# Mutating a nanobody against an Lrp/AsnC family regulator

The target is an Lrp/AsnC family transcriptional regulator from the DPANN group.

Target sequence: MVKAYVLIKVDGVDINKVANNINALEEVENLHQIYGGFDLIAIIKTKNIIKLKEDVIEKITKIKGVSETSCMIVADED

Starting nanobody, numbered sequentially rather than by an antibody scheme: QVQLVESGGGSVQAGGSLRLSCAASGVTGTIEFMGWFRQAPGKQREFVAAIFVEGDTPYYADSVKGRFTITRDNAKNTMYLQMDSLKPEDTAVYYCNALVLDSSGRHYLYWGQGTQVTVSS

Co-folded model of the target and the binder:
């Protein structure tokens, strides 16, 4: 089980639309609007690092309006 | 107003060591984590290390695991990154950050100004 915090920067699209699209991903446990350099932070749980990086992060980066992501992996056991 | 101030950057030769500090002031909410990210020229900002206040639990990017050590002061206002066995690939601007949950339930991500680390071969 992998838990990650993903910082998301939004440009050119309504942040609420981007947030709705991110929340639609089942691996997203929580999503918060934040202030200071990035616009959203997503708390994500996945089966493994491959699922996180090759599936979930890829889906987020392809959402219209997402201009940057930065991933912090914070749990890697169980 | 929360402020994060980094220090300790500089130039070293490969194999050398540096110790970065990040001092937080003005915190009125709860810090959930403090961390370090870095950005090399032409690249996106990447995660380096973080320490979660609950349990004082550290996490590291694979590229620095075993070489870098993140610690937090007992007073909870200052975080350190000990960087050993430095490689030219570690050259970047290093930013500290903190995720703070305020009393109204809002999350704020604060960033420091960045400190340059340069590792020569």
């Amino acid at each position: 089980m992998v838990k990650a915090y993903v910082l998301i920067k939004v440009d050119g699209v309504d942040i609420n639309k981007v947030a709705n699209n991110i929340n639609a991903l089942e691996e997203v446990e929580n999503l918060h609007q934040i202030y200071g350099g990035f616009d959203l932070i997503a708390i994500i749980k996945t089966k493994n690092i491959i699922k996180l990086k090759e599936d979930v992060i890829e889906k987020i980066t392809k959402i219209k309006g997402v201009s940057e992501t930065s991933c912090m992996i914070v749990a890697d056991e169980d | 107003q929360v402020q994060l101030v980094e220090s300790g950057g500089g130039s070293v030769q490969a194999g050398g060591s540096l110790r970065l500090s990040c001092a937080a002031s003005g915190v009125t909410g709860t810090i959930e984590f403090m961390g370090w990210f870095r950005q090399a020229p032409g690249k996106q900002r990447e995660f380096v290390a973080a320490i979660f206040v609950e349990g004082d639990t550290p996490y590291y990017a694979d590229s620095v695991k075993g070489r870098f050590t993140i610690t937090r002061d007992n007073a909870k206002n200052t975080m350190y990154l000990q960087m050993d066995s430095l490689k030219p690939e570690d050259t970047a601007v290093y930013y500290c950050n903190a995720l703070v949950l305020d009393s109204s339930g809002r999350h704020y991500l604060y960033w420091g100004q960045g400190t340059q680390v340069t590792v020569s071969s």

All structures and binding effects described here are computed predictions, not measurements.

## L99V/L109Y

This CDR3 variant is less likely to bind, by the model, than the starting design, which remains the reference. Binder L109 originally packs against target L7 and I34 and forms a backbone hydrogen bond with Y35, while binder L99 only grazes target I41. Tyrosine may fit poorly in place of L109, but the variant cannot be placed reliably, so the cause is uncertain.

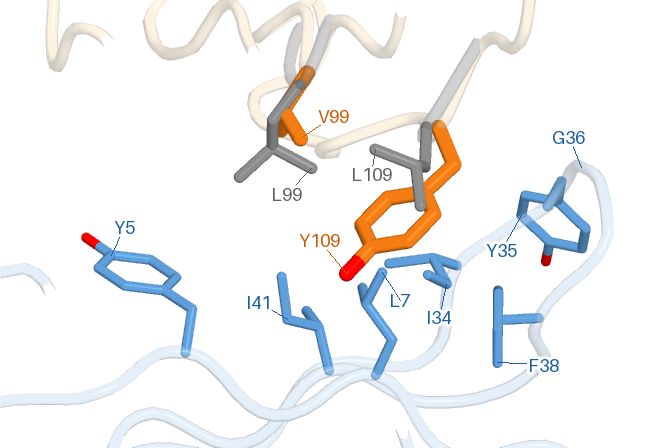
L99V/L109Y is overlaid on the reference pose near target L7, I34 and I41, with old side chains gray, new ones orange and target residues blue. In every panel, a dashed line is a polar contact in that particular model; a bond that most other predictions lack is treated as absent in the text.

## F33R/H107F/Y108L/L109T

These CDR1 and CDR3 mutations give a poorer predicted binder. In the reference, binder F33 lies against target Y5 and M72, and binder residues 107–109 cover target H32, Y35, L7 and I34. Arginine brings charge to a nonpolar contact and threonine offers less hydrophobic surface than leucine. Either could hurt, though no dependable pose emerges.

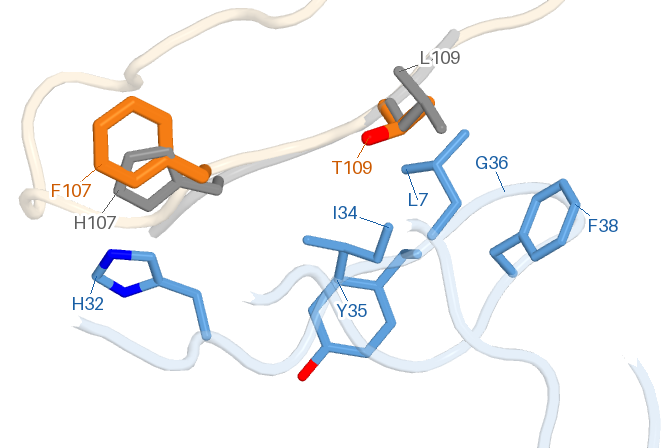
H107F and L109T are overlaid on the reference pose beside target L7, H32, I34 and Y35.

## A50V/Y59S

With this CDR2 pair, the nanobody is predicted to bind more tightly and becomes the reference. V50 packs against target M72, which alanine scarcely reaches. Y59 rests on target V74 and A75 and hydrogen-bonds to the V74 backbone, whereas S59 bonds to the backbone of I73. Binder framework residue F37 also gains target S70. The shorter side chain at 59 may let the surfaces settle closer together.

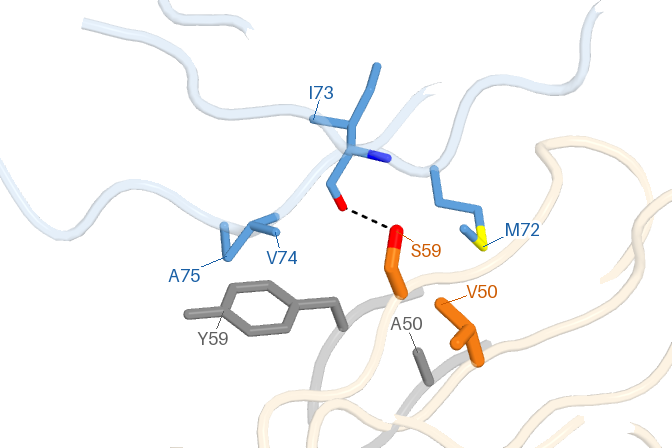
A50V and Y59S appear beside target M72, I73, V74 and A75.

## S59N/Y108Q

The model rates this variant less likely to bind, and it is set aside. N59 retains the hydrogen bond to target I73, and Q108 still lies against target Y35. However, binder H107 loses the packing on target I34 and backbone bond to Y35 that it has in the reference. This loosening of CDR3 may outweigh new packing on target Y5 and I73.

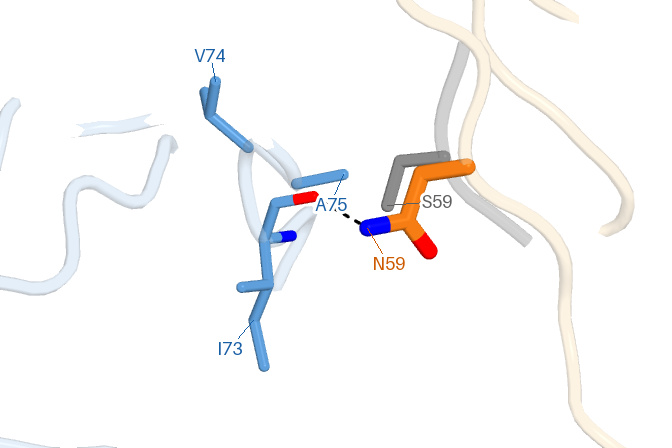
S59N is shown near target I73, V74 and A75.

## F33Y/Y108G

Predicted binding is weaker with F33Y/Y108G. The tyrosine at 33 keeps target M72 but trades I41 for Y5, while glycine, having no side chain, gives up target Y35. Binder H107 again loses target I34 and its backbone bond to Y35. Glycine's flexibility could unsettle the loop, although the added hydroxyl at 33 may also matter.

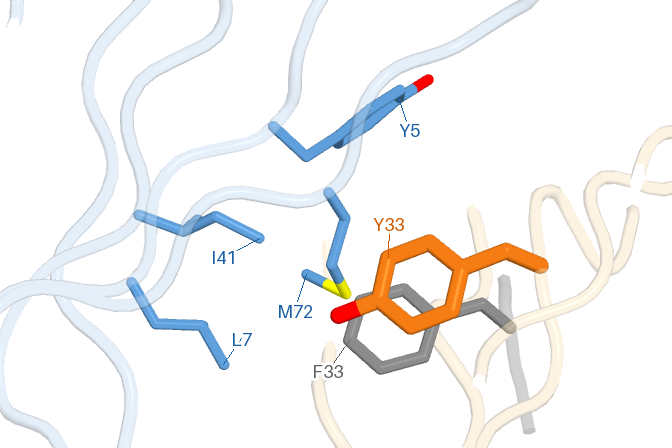
F33Y is shown among target Y5, L7, I41 and M72.

## L99P/H107S

This CDR3 pair yields a far poorer predicted binder. Serine is too short to reproduce H107's packing on target H32 and I34. L99 only brushes target I34 and I41, but proline removes a backbone NH and may distort the base of the loop. With no trustworthy pose, both explanations remain inferences.

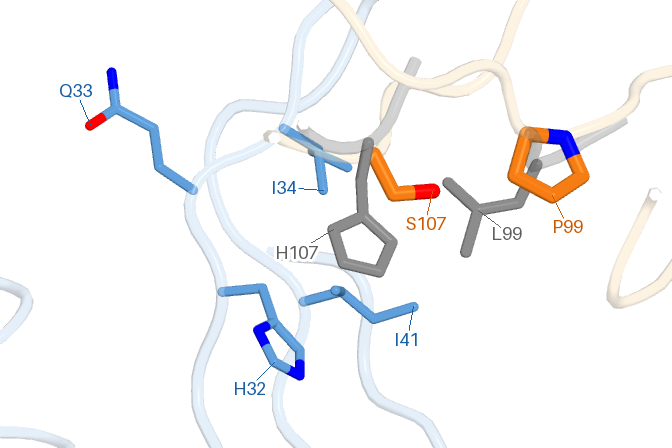
L99P/H107S is overlaid on the reference pose near target H32, I34 and I41.

## F33P/T57L/L99D/Y108W

By the model, this variant is much less likely to bind. Proline replaces the ring that covers target I41 and M72, and aspartate puts charge near hydrophobic target I34 and I41. The other mutations enlarge side chains beside target V74 and Y35. No reliable complex emerges to distinguish their effects.

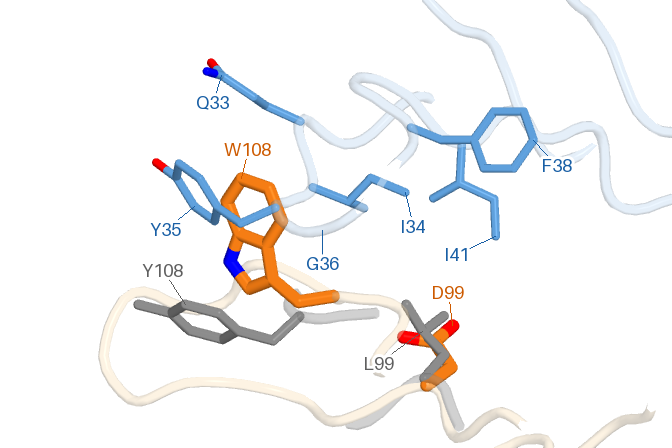
L99D and Y108W are overlaid on the reference pose near target I34, Y35 and I41.

## F33M/S59V

F33M/S59V is predicted to bind much more weakly. Methionine stays hydrophobic but lacks the flat ring that meets target I41 and M72. Valine has no hydroxyl to offer the backbone of target I73. Both losses are plausible causes, though the variant's placement is too uncertain to confirm either.

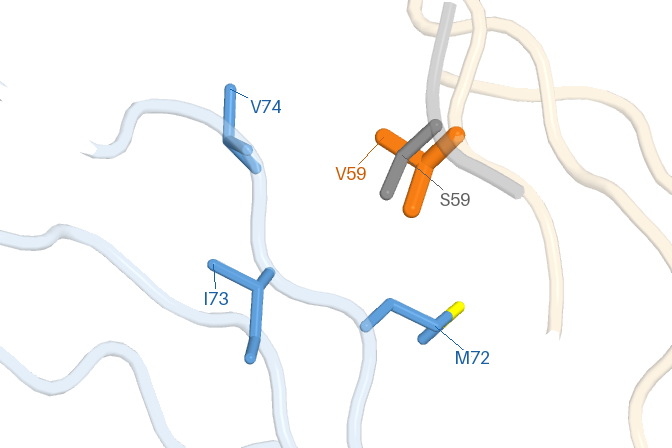
S59V appears next to target M72, I73 and V74.

## F52D/Y108F

The result is a poorer predicted binder. In CDR2, D52 forms a salt bridge with target K3 and keeps V74, but abandons the phenylalanine's packing on Y5. F108 still meets target Y35, while binder F37 loses target S70. An exposed salt bridge competes with water and may not repay the loss of aromatic packing.

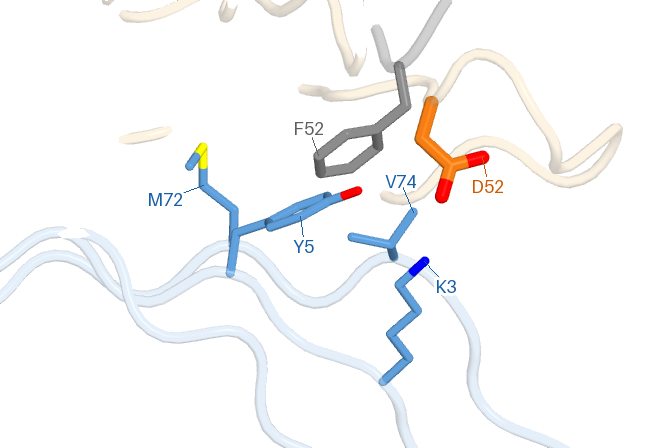
F52D is shown with target K3, Y5, M72 and V74.

## F52S/T57I

These CDR2 mutations make binding less likely in the model. S52 has no persistent target contact, whereas phenylalanine covers target Y5 and V74. Isoleucine at 57 only skims target V74, as threonine does, so it appears to offer little compensation. Binder H107 also loses target I34 and its backbone bond to Y35.

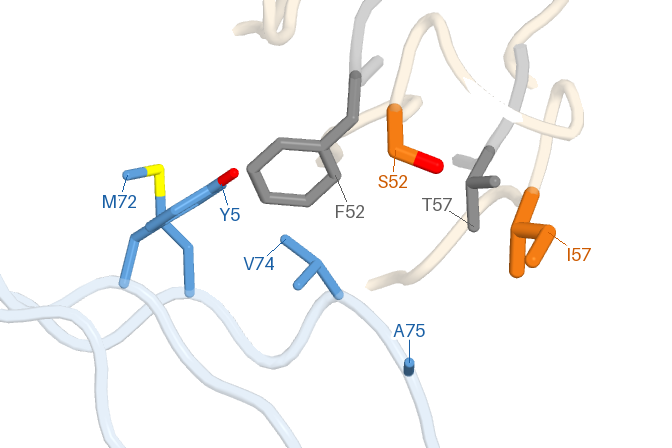
F52S/T57I is shown near target Y5, M72, V74 and A75.

## F52I/L109S

This variant is predicted to bind more weakly, leaving A50V/Y59S as the reference. There, binder F52 covers target Y5 and V74, and binder L109 packs on target L7 and F38. Branched isoleucine and small, polar serine probably cover these nonpolar surfaces less well, but the model finds no convincing pose.

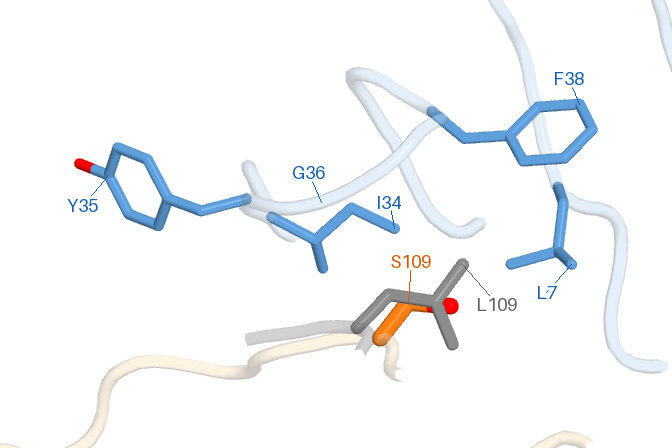
L109S appears among target L7, I34, Y35, G36 and F38.

## E32L/T57I/H107Y/Y108N

This combination is a far better predicted binder and becomes the reference. Y107 preserves histidine's packing on target H32 and I34 and its backbone bond to Y35, with a larger ring. I57 now packs on target V74, while N108 retains only a light touch on target Y35. Position 32, in CDR1, makes no lasting contact before or after.

The framework also engages more: binder F37 reaches target F38, and binder R45 packs on target E68 and hydrogen-bonds to the G37 backbone. The gain may reflect better seating of the whole nanobody and cannot be assigned to one mutation.

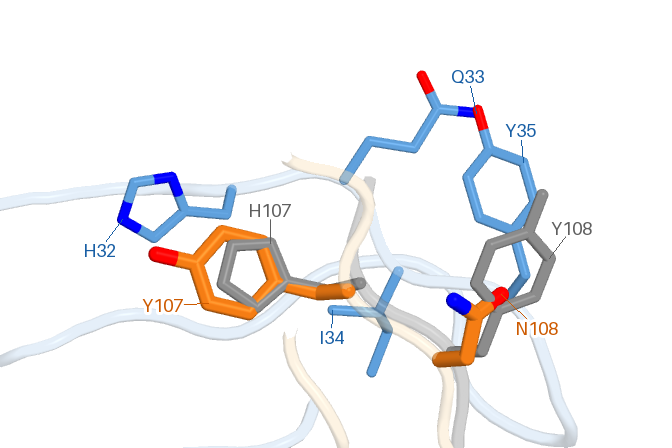
H107Y and Y108N are shown beside target H32, Q33, I34 and Y35.

## V50A/I57T

Restoring these original CDR2 residues makes the nanobody more likely to bind, by the model, and the variant is carried forward as the reference. A50 loosens its contact with target M72, but binder S59 now packs there, and T57 holds target V74 as isoleucine does. The extra bulk at 50 and 57 thus appears unnecessary in this background, although each arrived in an improved variant.

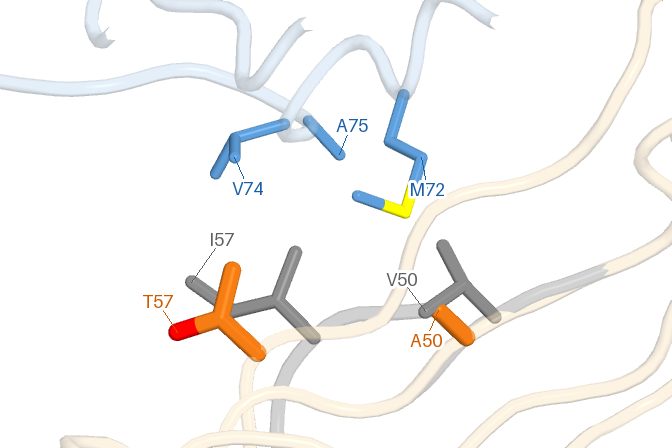
V50A/I57T appears near target M72, V74 and A75.

## G55R/Y107K

G55R/Y107K is predicted to bind more weakly. Position 55 in CDR2 stays clear of the target, and K107 preserves tyrosine's contacts with target H32, I34 and Y35. Elsewhere, binder Q44 loses target E68, and binder R45 comes close to the like-charged target K9. Repulsion may contribute, but the contacts at the mutated positions do not explain the decline.

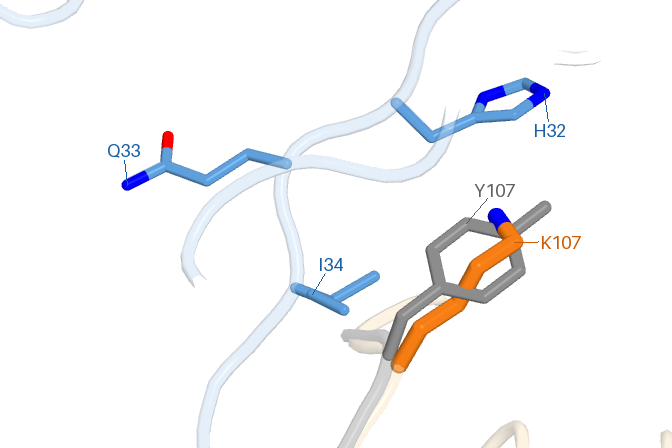
Y107K is shown beside target H32, Q33 and I34.

## S59R/R106M

Here the model gives a much poorer predicted binder. R59 exchanges serine's contacts with target M72 and I73 for V74 and A75, resembling the original tyrosine. In CDR3, M106 lies against target Y35 as arginine does. Binder F37 loses target F38 and S70, and binder R45 loses its bond to target G37, suggesting that a long side chain at 59 shifts the framework.

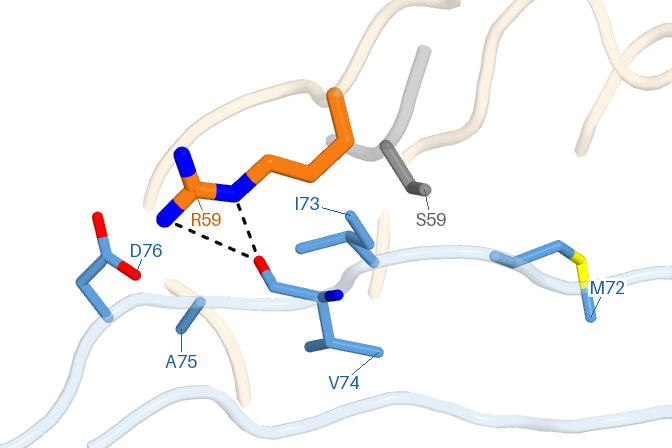
S59R is shown along target M72, I73, V74, A75 and D76.

## F52M/P58I/R106K/L109A

Predicted binding weakens greatly with these mutations. M52 keeps phenylalanine's partners, target Y5, M72 and V74, but I58 loses proline's light contact with target I73 and V74, and K106 hardly reaches target Y35. A109 retains the backbone bond to Y35 yet no longer covers target F38. Framework packing on target E68 and S70 also disappears, so the damage may be cumulative.

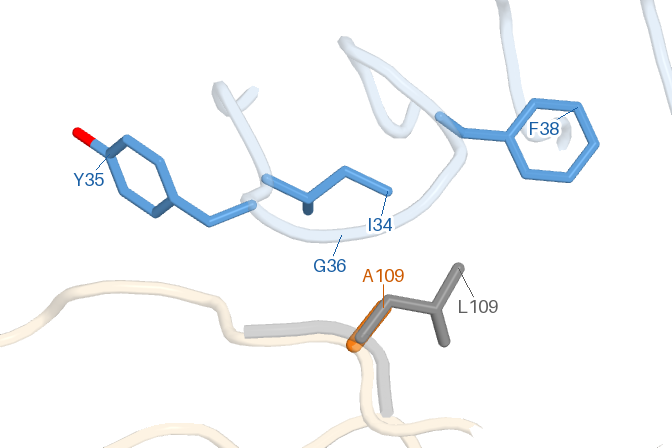
L109A appears beside target I34, Y35, G36 and F38.

## F33Y/P58T/S59G/N108G

This variant is far less likely to bind, by the model. Y33 still meets target M72, G108 still grazes target Y35, and T58 adds a backbone bond to target A75. G59, however, loses serine's bond to target I73 and its packing on M72, while the framework loses packing on target F38, S70 and E68. The new hydrogen bonds, including one from binder Y110 to target Y35, seem insufficient compensation.

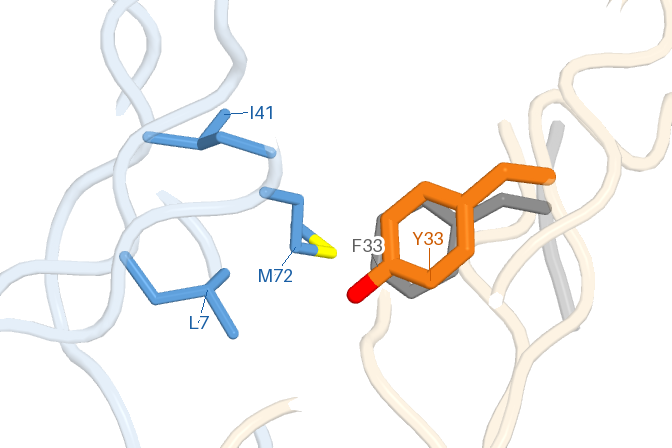
F33Y is shown near target L7, I41 and M72.

## Y107Q/L109Y

These CDR3 mutations produce a far poorer predicted binder. Q107 hydrogen-bonds to target H32 but loses I34, and Y109 moves from target G36 and F38 to L7 and I34. Both positions lose their backbone bonds to target Y35, and binder framework residue D62 loses its salt bridge with target K53. The new side chains appear to pull the loop out of its backbone pairing.

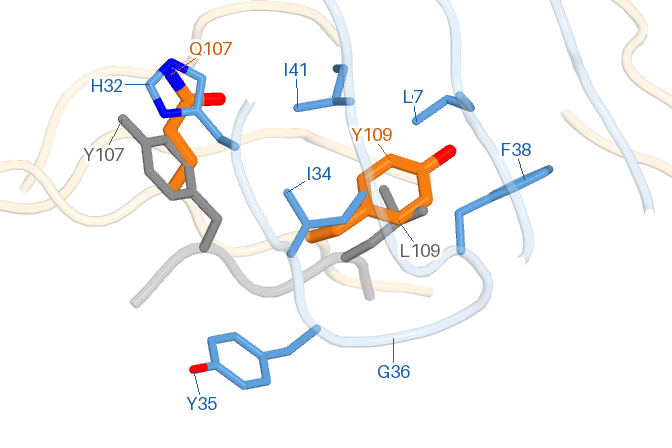
Y107Q/L109Y is shown among target L7, H32, I34, Y35, G36 and F38.

## S59V/R106K

S59V/R106K is predicted to bind more weakly, and the reference is retained. K106 preserves packing on target Y35. V59 packs against target M72, I73 and V74 but cannot make serine's hydrogen bond to I73. Because the other mutation is conservative, that missing bond is a plausible cause.

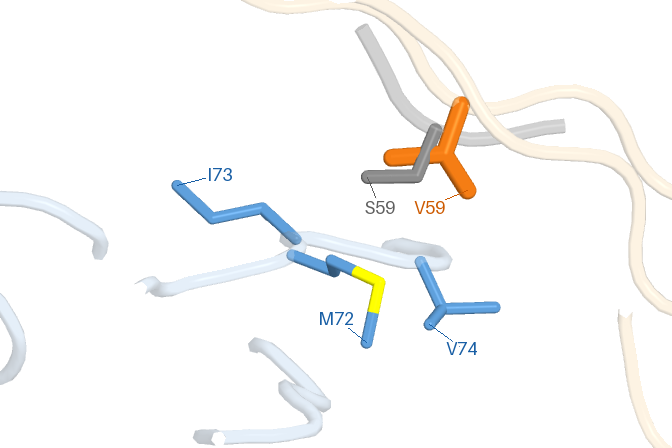
S59V appears against target M72, I73 and V74.

## The resulting design

The best design is the reference reached with V50A/I57T. It differs from the start by E32L/Y59S/H107Y/Y108N and is a far better predicted binder, with a confidently modelled interface.

Final sequence: QVQLVESGGGSVQAGGSLRLSCAASGVTGTILFMGWFRQAPGKQREFVAAIFVEGDTPSYADSVKGRFTITRDNAKNTMYLQMDSLKPEDTAVYYCNALVLDSSGRYNLYWGQGTQVTVSS

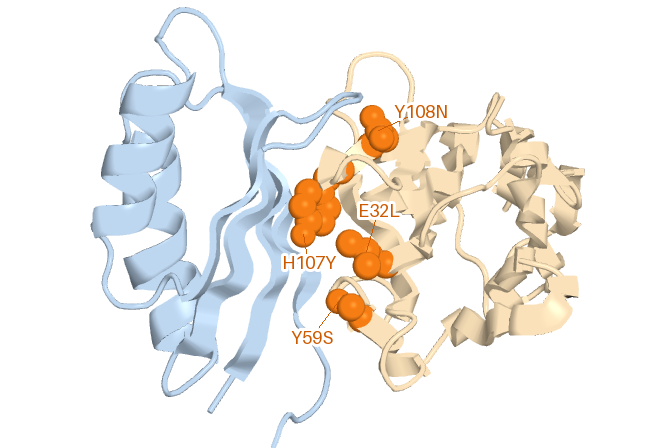
The final complex shows the target in pale blue and the nanobody in pale orange, with the side chains of E32L/Y59S/H107Y/Y108N as orange spheres.

## What the predictions favor

Around target H32 to F38, the predictions favor a CDR3 that pairs with the backbone of Y35 through binder positions 107 and 109. The best design uses tyrosine at 107 to cover target H32 and I34, and leucine at 109 against target G36 and F38. Binder L99 and R106 add packing on target I34 and Y35, while position 108 need not be aromatic.

The nonpolar surface at target Y5, M72 and V74 is best served by phenylalanines at binder 33, 47 and 52. Beside it, serine at 59 is small enough to sit close and can hydrogen-bond to target I73. Alanine at 50 and threonine at 57 suffice.

The binder's framework completes the interface. F37 covers target L7, F38 and S70, and W111 meets target G36 and F38. R45 bonds to the target G37 backbone and forms a salt bridge with E68, on which binder Q44 also packs, and binder D62 pairs with target K53.

The predictions discourage replacing binder F33, F52, L99 or L109, giving position 59 a long or nonpolar side chain, and disturbing the backbone pairing with target Y35. Because every variant combines mutations, these preferences are patterns across variants rather than isolated effects.